Target: Pullulanase, MLTIKEYSVELVKDPFGILTGKRFEFVCDLDVPEDDELYSEHGVYLRVIYLDDEDASRIVKYDFYERTTDQYLDFDMEPEEEEELTAFCREHLQEEA
Starting binder: HERKRKGEPPRSPAERRRRRARMLESLKTDFLIKVRDMKRNGASRADYMELERLIIAIKRAQQ

Predicted complex (target, then binder):
């Protein structure tokens, strides 16, 4: 289970027109159980690039980082966690129409 | 709870294609974010070198 304590979201502007669809950058503070290999006493945050496209909304990339150090943590997400994150991102866009 | 590492090699041709497609979109997005941050915070020589690396990586991924 992926527990998000707090988050921020920002539309990634594309002034050069190199992307199709909208990209949103989420930064999510996580509540990670101490028995999870991802755990850090400093805290863990997740950076997500979310594609908001009429046909194929999805996560483009995600990266785990340790708070304080901003060190990249080379861990993958469980499939069920990725599904939950996708739904979370879809439900929390700043530009709800 | 034990987690899988991202560094594991792809298990199939389909997984390899999927990772390559994600890489290009990720690189383009990282380029845009880097430009945004350089405008907001000012740009160092290291910032311009990173921007060049992103451009090269994007060109390679499009081939």
């Amino acid at each position: 289970m992926l527990t998000i304590k707090e988050y921020s979201v920002e539309l990634v502007k594309d002034p050069f027109g190199i992307l199709t669809g909208k990209r949103f950058e989420f930064v999510c503070d996580l509540d990670v159980p101490e028995d999870d290999e991802l755990y850090s006493e400093h805290g863990v945050y997740l950076r997500v690039i979310y594609l908001d496209d009429e046909d194929a909304s999805r996560i483009v990339k995600y990266d785990f980082y340790e708070r304080t150090t901003d060190q990249y943590l080379d861990f993958d997400m469980e499939p069920e966690e990725e599904e939950e994150l996708t739904a979370f991102c879809r439900e929390h866009l700043q530009e709800e129409a | 709870h034990e987690r899988k590492r991202k560094g594991e090699p792809p298990r199939s041709p389909a997984e390899r294609r999927r990772r390559r497609a994600r890489m290009l979109e990720s690189l383009k997005t990282d380029f845009l974010i880097k430009v945004r941050d350089m405008k907001r915070n000012g740009a160092s020589r290291a910032d311009y070198m990173e921007l060049e690396r992103l451009i090269i990586a994007i060109k390679r991924a499009q081939q």

Every effect on binding described here, like every structure, is the output of a prediction model; none has been measured in a laboratory.

## E25→K with R36→E

The first candidate carries two substitutions on the binder's long helix, E25→K and R36→E, and is less likely to bind than the starting design, by the model. In the starting design, the binder's E25 forms a salt bridge with the target's R58. Further along the helix, R36 packs against the target's E10 and forms salt bridges with the target's E10 and E25. For the new K25 and E36 the model offers no placement that can be trusted, so their contacts are unknown. A likely reason for the loss is charge: each substitution sets a side chain against target residues of its own sign. The two are not separated here, and the starting design remains the running best.

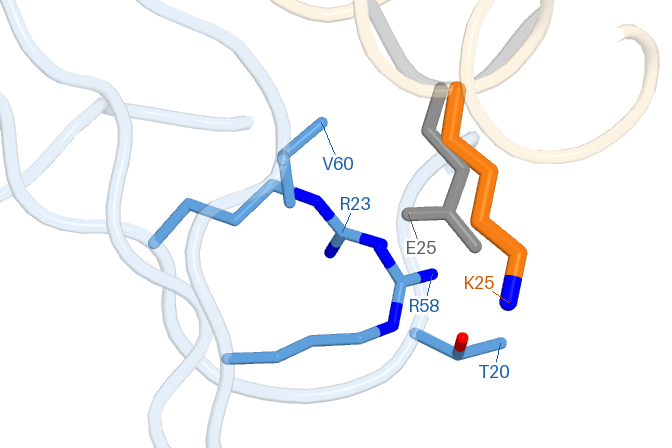
Close-up of E25→K, with the old side chain gray, the new one orange and the target's T20, R23, R58 and V60 blue. In every panel, a dashed line is a polar contact in that particular model; the text follows the consensus of the predictions, so the two can differ.

## E2→P

E2→P is a single substitution in the loop that leads into the helix, and it leaves predicted binding unchanged. E2 makes only slight contact with the target's E37 and E78, and P2 does no more. The binder's E25 loses its salt bridge with the target's R58 in this model, yet the prediction does not shift. Position 2 seems to contribute little in this setting, which would explain why removing its negative charge goes unnoticed. The substitution is not carried forward.

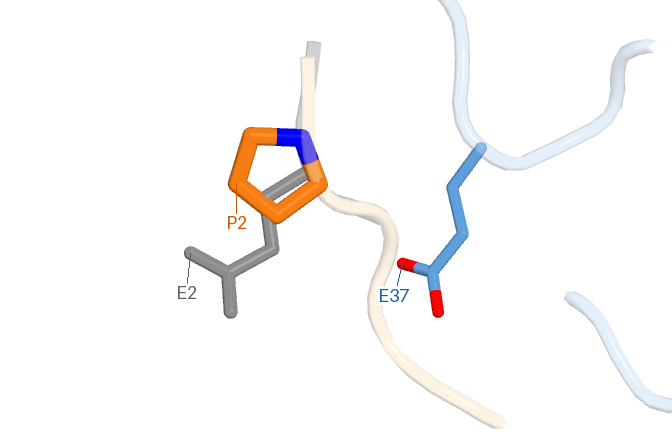
Close-up of E2→P beside the target's E37.

## E2→R

At the same loop position, E2→R reverses the charge instead of removing it. Predicted binding is again about the same as for the running best. Arginine might be expected to suit the target's acidic E37 and E78, but R2 touches them as lightly as E2 does. With so little contact, the favorable charge probably has small effect. The starting design still stands as the running best.

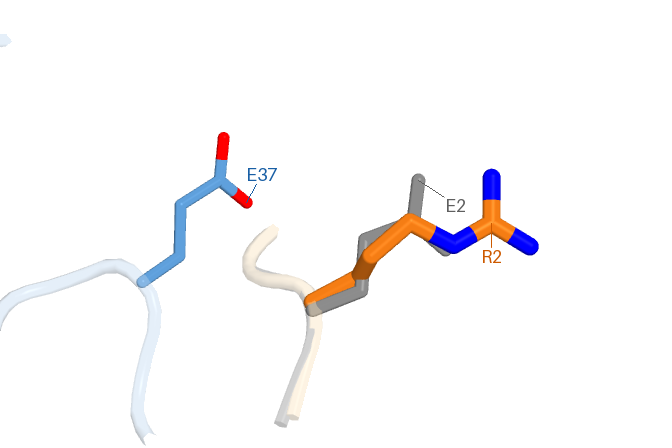
Close-up of E2→R beside the target's E37.

## E2→R with K4→P

This candidate combines E2→R with K4→P, two positions along in the same loop, and is predicted to strengthen binding by a large margin. K4 shares a backbone-to-backbone hydrogen bond with the target's D76 and packs against it. P4 keeps both contacts and also packs on E78, while R2 now packs on E37. Elsewhere, the binder's R3 gains packing on D36 and E25 gains packing on R23 and V60, while L32 loses its contact with L19.

Since E2→R alone changes nothing, the gain points to K4→P or to the pair acting together. The modest new contacts do not account for its size. Both substitutions are carried forward, so the running best now has R2 and P4.

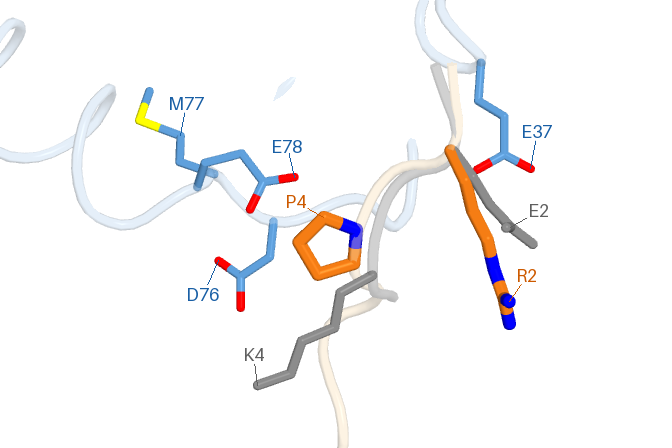
Close-up of E2→R and K4→P, with the target's E37, D76, M77 and E78.

## R5→I with R36→K

R5→I alters the loop and R36→K the helix; together they make the candidate much less likely to bind, by the model. R5 forms a salt bridge with the target's E37 and packs on F75, while R36 pairs with the target's E10 and E25. Neither I5 nor K36 is placed with confidence. Isoleucine cannot replace the charge pairing of R5, which may explain part of the loss. Lysine keeps the positive charge at position 36, so charge alone would not explain any harm done there. The running best is unchanged.

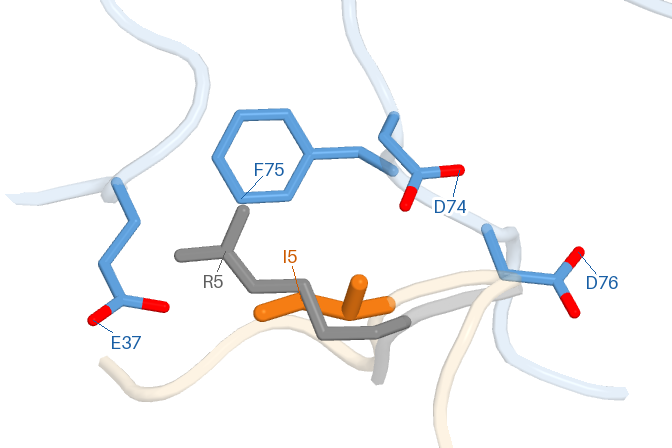
Close-up of R5→I, with the target's E37, D74, F75 and D76.

## L32→Y with R40→K

Both substitutions here, L32→Y and R40→K, lie on the helix. Predicted binding is greatly reduced. L32 packs against the target's V12, D14, F16 and I18, a largely nonpolar group, and R40 forms a salt bridge with E10. The model does not settle on a reliable position for either replacement. Tyrosine is larger and more polar than leucine, so it may fit this surface poorly, whereas lysine at least preserves the charge of R40. That makes L32→Y the likelier source of harm, though the pair does not prove it. R2 and P4 remain the only changes in the running best.

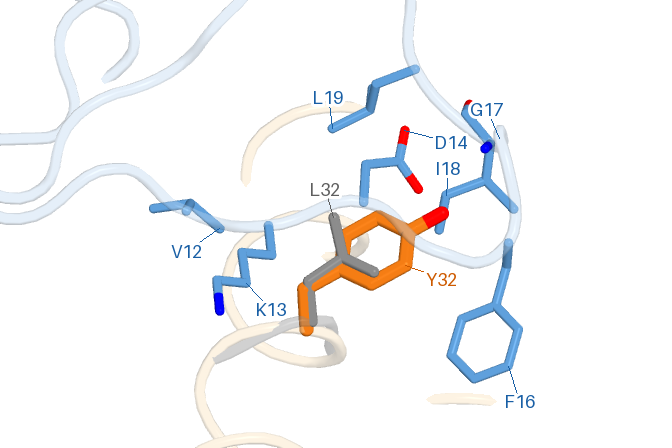
Close-up of L32→Y laid onto the earlier design's pose, with the target's V12, K13, D14, F16, G17, I18 and L19.

## K28→R with R36→N

With K28→R and R36→N, both on the helix, the candidate is predicted to weaken binding severely. The side chain of K28 hydrogen-bonds to the backbone of the target's I18 and packs on I18 and L19; R28 holds no steady contact with the target. N36 gives up the salt bridges to the target's E10 and E25, and instead its side chain hydrogen-bonds to the backbone of K13 and packs on K13 and P15. The binder's E25 also loses packing on R23, and I33 loses packing on the target's E25.

Asparagine is uncharged, so its new contacts probably cannot make up for the lost charge pairing. How much K28→R adds to the damage remains open. Neither substitution is kept.

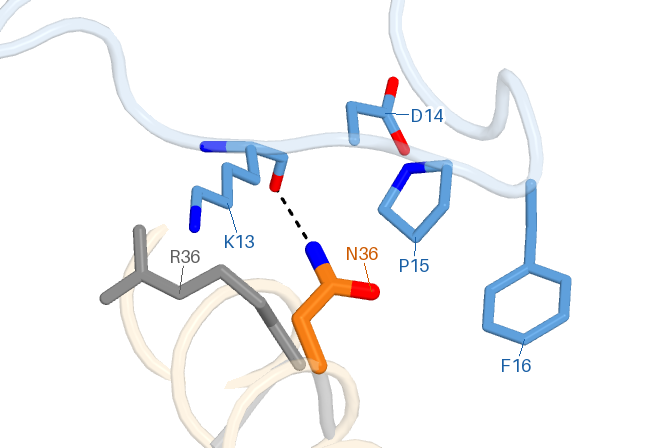
Close-up of R36→N, with the old binder laid onto the new pose and the target's K13, D14, P15 and F16.

## S26→E with R36→T

S26→E and R36→T again fall on the helix, and predicted binding drops a long way below that of the running best. S26 is a small residue packed on the target's K61, while R36 makes its usual salt bridges with E10 and E25. Neither E26 nor T36 has a dependable modelled position. A glutamate near K61 looks reasonable by charge, so charge offers no reason to blame S26→E. Threonine, being neutral, cannot pair with the two acidic target residues, which is the more plausible explanation. The running best stays as it is.

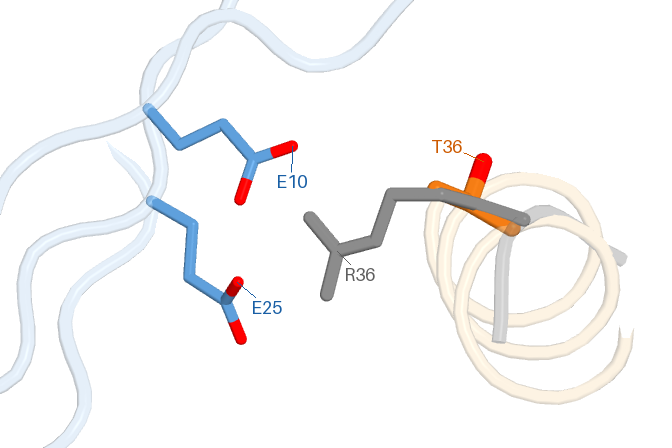
Close-up of R36→T laid onto the earlier design's pose, with the target's E10 and E25.

## E25→P with K28→E

The next pair, E25→P and K28→E, changes the helix at two positions that face the target. This candidate is far less likely to bind, by the model. E25 packs on the target's R23 and V60 and forms salt bridges with R23 and R58. P25 keeps the packing on V60 and makes a backbone hydrogen bond to R23, but the salt bridges are gone. E28 still packs on I18, without the hydrogen bond or the contact with L19 that K28 provides.

T29 gains a hydrogen bond to R23 and L32 gains packing on L19, while H1 loses its contacts with D35, D36 and E37. The loss of negative charge beside two target arginines is a probable contributor, but the effects of the two substitutions cannot be divided. Neither is adopted.

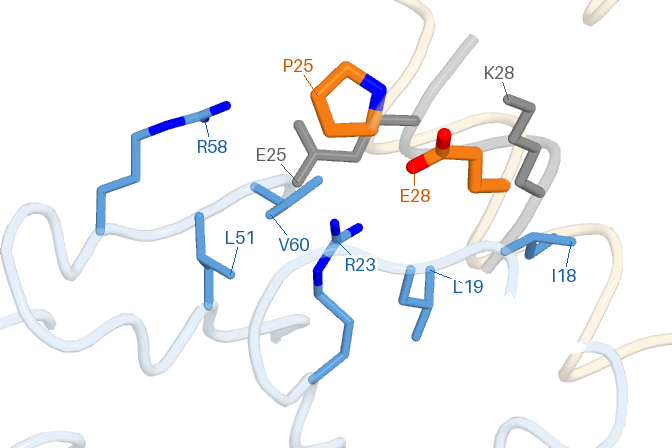
Close-up of E25→P and K28→E, with the target's I18, L19, R23, L51, R58 and V60.

## R3→I

A single loop substitution, R3→I, gives a candidate with improved predicted binding. R3 is well connected: it forms salt bridges with the target's D36 and E81, packs on D36, E37, L38 and F75, and makes a backbone hydrogen bond to E37. I3 has only a backbone-to-backbone hydrogen bond with D76. Meanwhile, R2 takes up packing and a salt bridge with D36 and a backbone hydrogen bond to E37, while H1 loses its contacts with D35, D36 and E37.

On contacts alone this looks like a poor exchange. Perhaps R2 supplies enough of the positive charge that R3 gave up, but the improvement is not fully explained. I3 joins R2 and P4 in the running best.

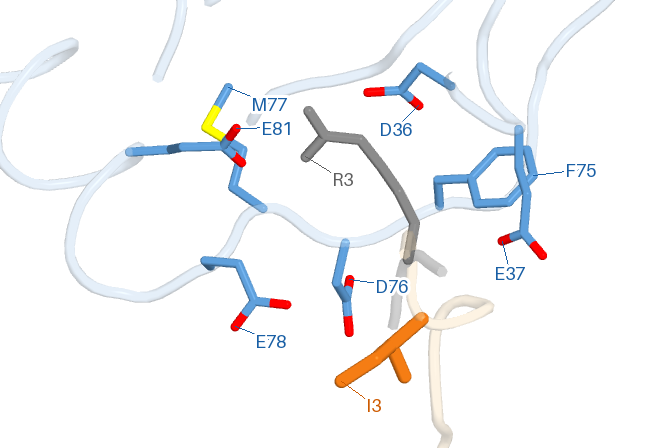
Close-up of R3→I, with the target's D36, E37, F75, D76, M77, E78 and E81.

## F31→A with R36→Y

F31→A and R36→Y both alter the target-facing side of the helix, and the model predicts much weaker binding. F31 packs against the target's F16, and R36 again pairs with E10 and E25. The replacements A31 and Y36 have no trustworthy placement. Alanine is far smaller than phenylalanine and lacks its aromatic ring, while tyrosine lacks arginine's charge, so either change could plausibly cost binding. The candidate does not show which matters more, and the running best is retained.

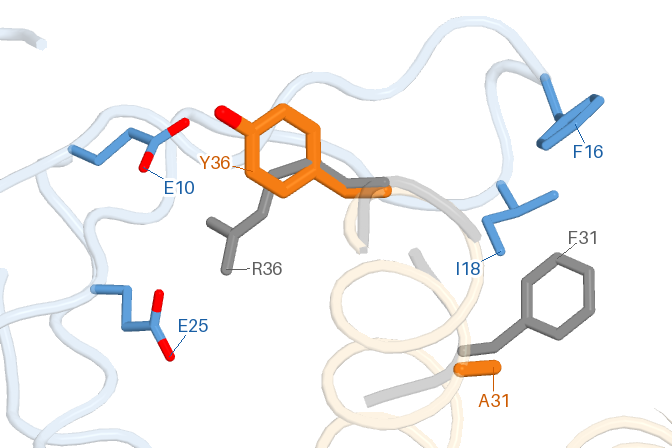
Close-up of F31→A and R36→Y laid onto the earlier design's pose, with the target's E10, F16, I18 and E25.

## R2→P with T29→I

This candidate joins R2→P in the loop to T29→I on the helix, and is more likely to bind than the running best, by the model. R2 had formed salt bridges with the target's D36 and E81, packed on D36, E37 and F75, and made a backbone hydrogen bond to E37. P2 packs instead on the target's L2, L38, F64, F75 and E81. T29 touches only I49, whereas I29 packs on R23, I49 and V60.

H1 gains packing on D36 and a backbone hydrogen bond to E81, and P4 gains packing on E37. Against this, D30 loses its salt bridge with R47 and I33 its contact with the target's E25. Both new side chains are nonpolar and meet several nonpolar neighbors, which probably helps, though the pair leaves their shares unknown. The running best now has P2, I3, P4 and I29.

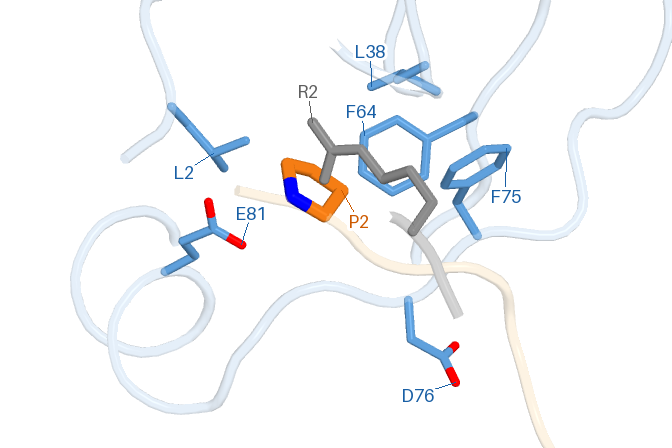
Close-up of R2→P, with the old binder laid onto the new pose and the target's L2, L38, F64, F75, D76 and E81.

## K28→G with R36→Y

K28→G removes a side chain from the helix, and R36→Y replaces a charged one with an aromatic one. Predicted binding is strongly reduced. K28 had hydrogen-bonded to the backbone of I18 and packed on I18 and L19, and R36 had paired with E10 and E25. The modelled positions of G28 and Y36 are too uncertain to interpret. Glycine has no side chain with which to replace lysine's contacts, and tyrosine no charge to match arginine's. Either loss may be responsible, and the running best does not change.

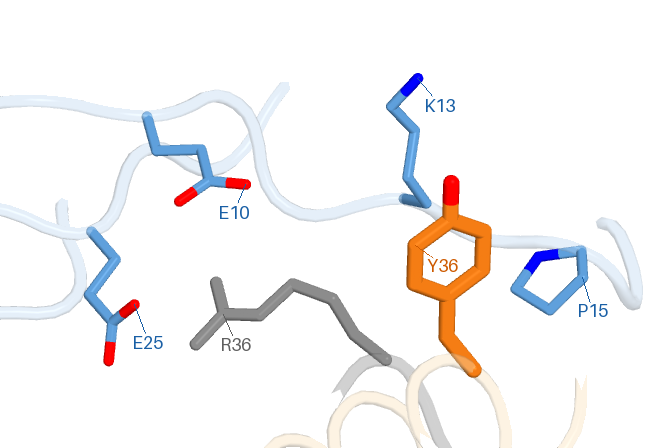
Close-up of R36→Y, with the target's E10, K13, P15 and E25.

## E25→G with I29→D

Two neighboring parts of the helix surface change in E25→G and I29→D, and the candidate is predicted to weaken binding by a large amount. E25 forms salt bridges with the target's R23 and R58 and packs on R23 and V60; I29 packs on R23, I49 and V60. No reliable contacts can be read for G25 or D29. Glycine removes a useful negative charge, while aspartate places a charge near the nonpolar I49 and V60. Both are reasonable suspects, but they are tested only together. E25 and I29 stay.

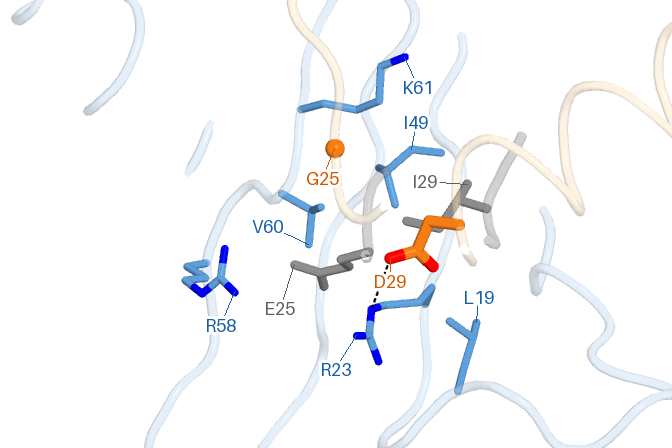
Close-up of E25→G and I29→D, with the target's L19, R23, I49, R58, V60 and K61.

## I3→R with R22→Q

I3→R restores the original loop residue, and R22→Q neutralizes a helix residue; the combination is less likely to bind, by the model. R3 regains salt bridges with D36 and E81, a backbone hydrogen bond to E37, and packing on L38 and F75. H1 and P4 also gain backbone-to-backbone hydrogen bonds, H1 with D35 and E37 and P4 with D76. However, H1 loses its bond to E81, and P2 its packing on L38 and F64.

R22 packs on the target's R58 despite their like charges, while Q22 has no steady contact. The lost nonpolar packing of P2 may contribute, but the cause is not isolated. I3 and R22 are retained.

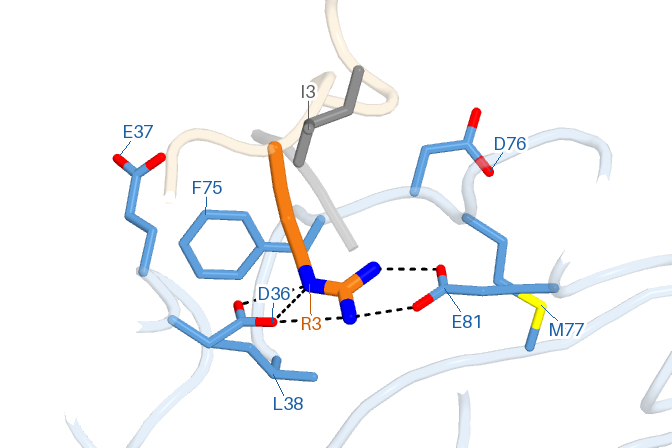
Close-up of I3→R, with the target's D36, E37, L38, F75, D76, M77 and E81.

## R36→L

R36→L stands alone, and predicted binding falls far below that of the running best. R36 packs on the target's E10 and forms salt bridges with E10 and E25, whereas L36 has no confidently modelled contacts. Leucine is nonpolar and cannot pair with two acidic residues, which probably accounts for much of the loss. Because nothing else changes, this result can be assigned to position 36 itself. The arginine remains.

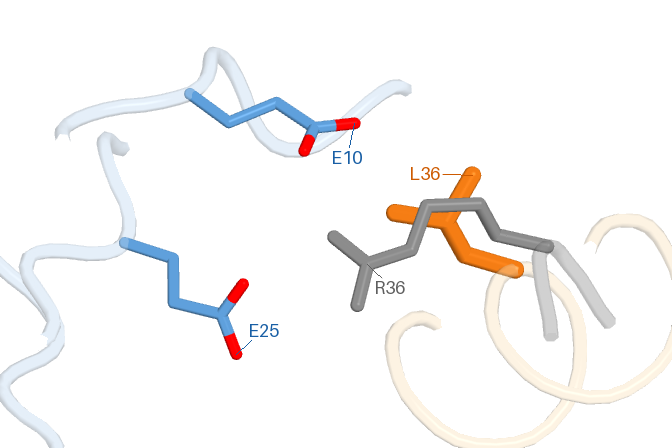
Close-up of R36→L, with the target's E10 and E25.

## R22→F with L32→V

R22→F and L32→V both enlarge or trim side chains on the helix, and the candidate is much less likely to bind, by the model. F22 makes only passing contact with V60, in place of R22's packing on R58. V32 keeps contact with D14 and I18 and gains L19, but loses V12 and F16. I29 gains packing on L19 and V35 on F16. In exchange, the binder's E25 loses packing on R23, K28 its hydrogen bond to the backbone of I18, and R36 its packing on E10.

Valine is smaller than leucine and may fill this nonpolar area less well, though R22→F could also contribute. The running best is left as it was.

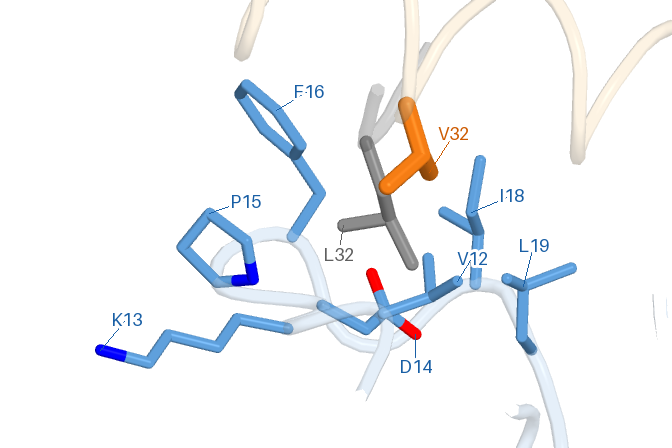
Close-up of L32→V, with the target's V12, K13, D14, P15, F16, I18 and L19.

## The final design

The overall best design carries E2→P, R3→I, K4→P and T29→I, and its predicted binding is greatly improved over the starting design.
Final binder: HPIPRKGEPPRSPAERRRRRARMLESLKIDFLIKVRDMKRNGASRADYMELERLIIAIKRAQQ

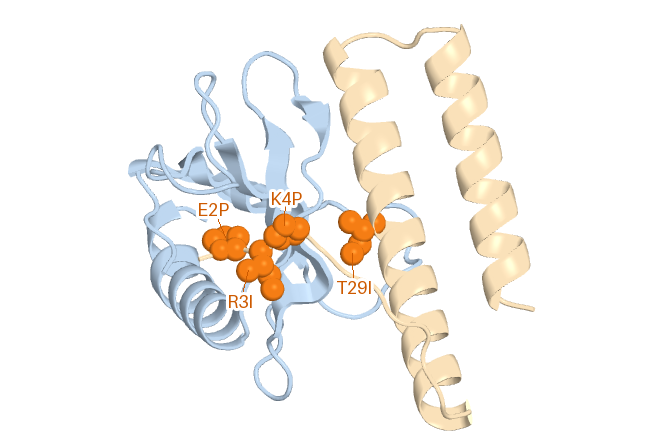
The whole final complex, with the target pale blue, the binder pale orange and the side chains that differ from the start as orange spheres.

## What this target wants from a binder

The predictions favor a binder with two cooperating parts: a compact loop at its start and a helix that matches the target's charges while covering its nonpolar patches.

In the loop, they favor P2, I3 and P4. P2 packs on L2, L38, F64 and F75, while I3 and P4 lie near the acidic stretch around D76. The benefit of R3→I is seen on its own; that of proline at 4 is seen only alongside E2→R, and that of proline at 2 depends on context, since E2→P does nothing in the starting design. R5 pairs with D74 and D76 in the final model and is best kept positive, although its one replacement was tested with a change at position 36.

On the helix, R36 is the clearest requirement. It faces E10 and E25, and every replacement tried there accompanies a loss, including leucine by itself. Even lysine fails in company, so a positive charge may not be sufficient. E25 suits R23 and R58, and K28 suits the backbone of I18 and the side of L19; all their replacements fail, but always in pairs. Nonpolar side chains are favored at 29, 31 and 32, where I29 meets I49 and V60, F31 meets F16, and L32 meets V12, F16 and I18.

The changes to avoid are those that put like charges together, strip the charge from R36, or place a charged or poorly sized side chain against the nonpolar patches. Contact counts alone are an unsafe guide: R3→I gives up many contacts and is still predicted to improve binding.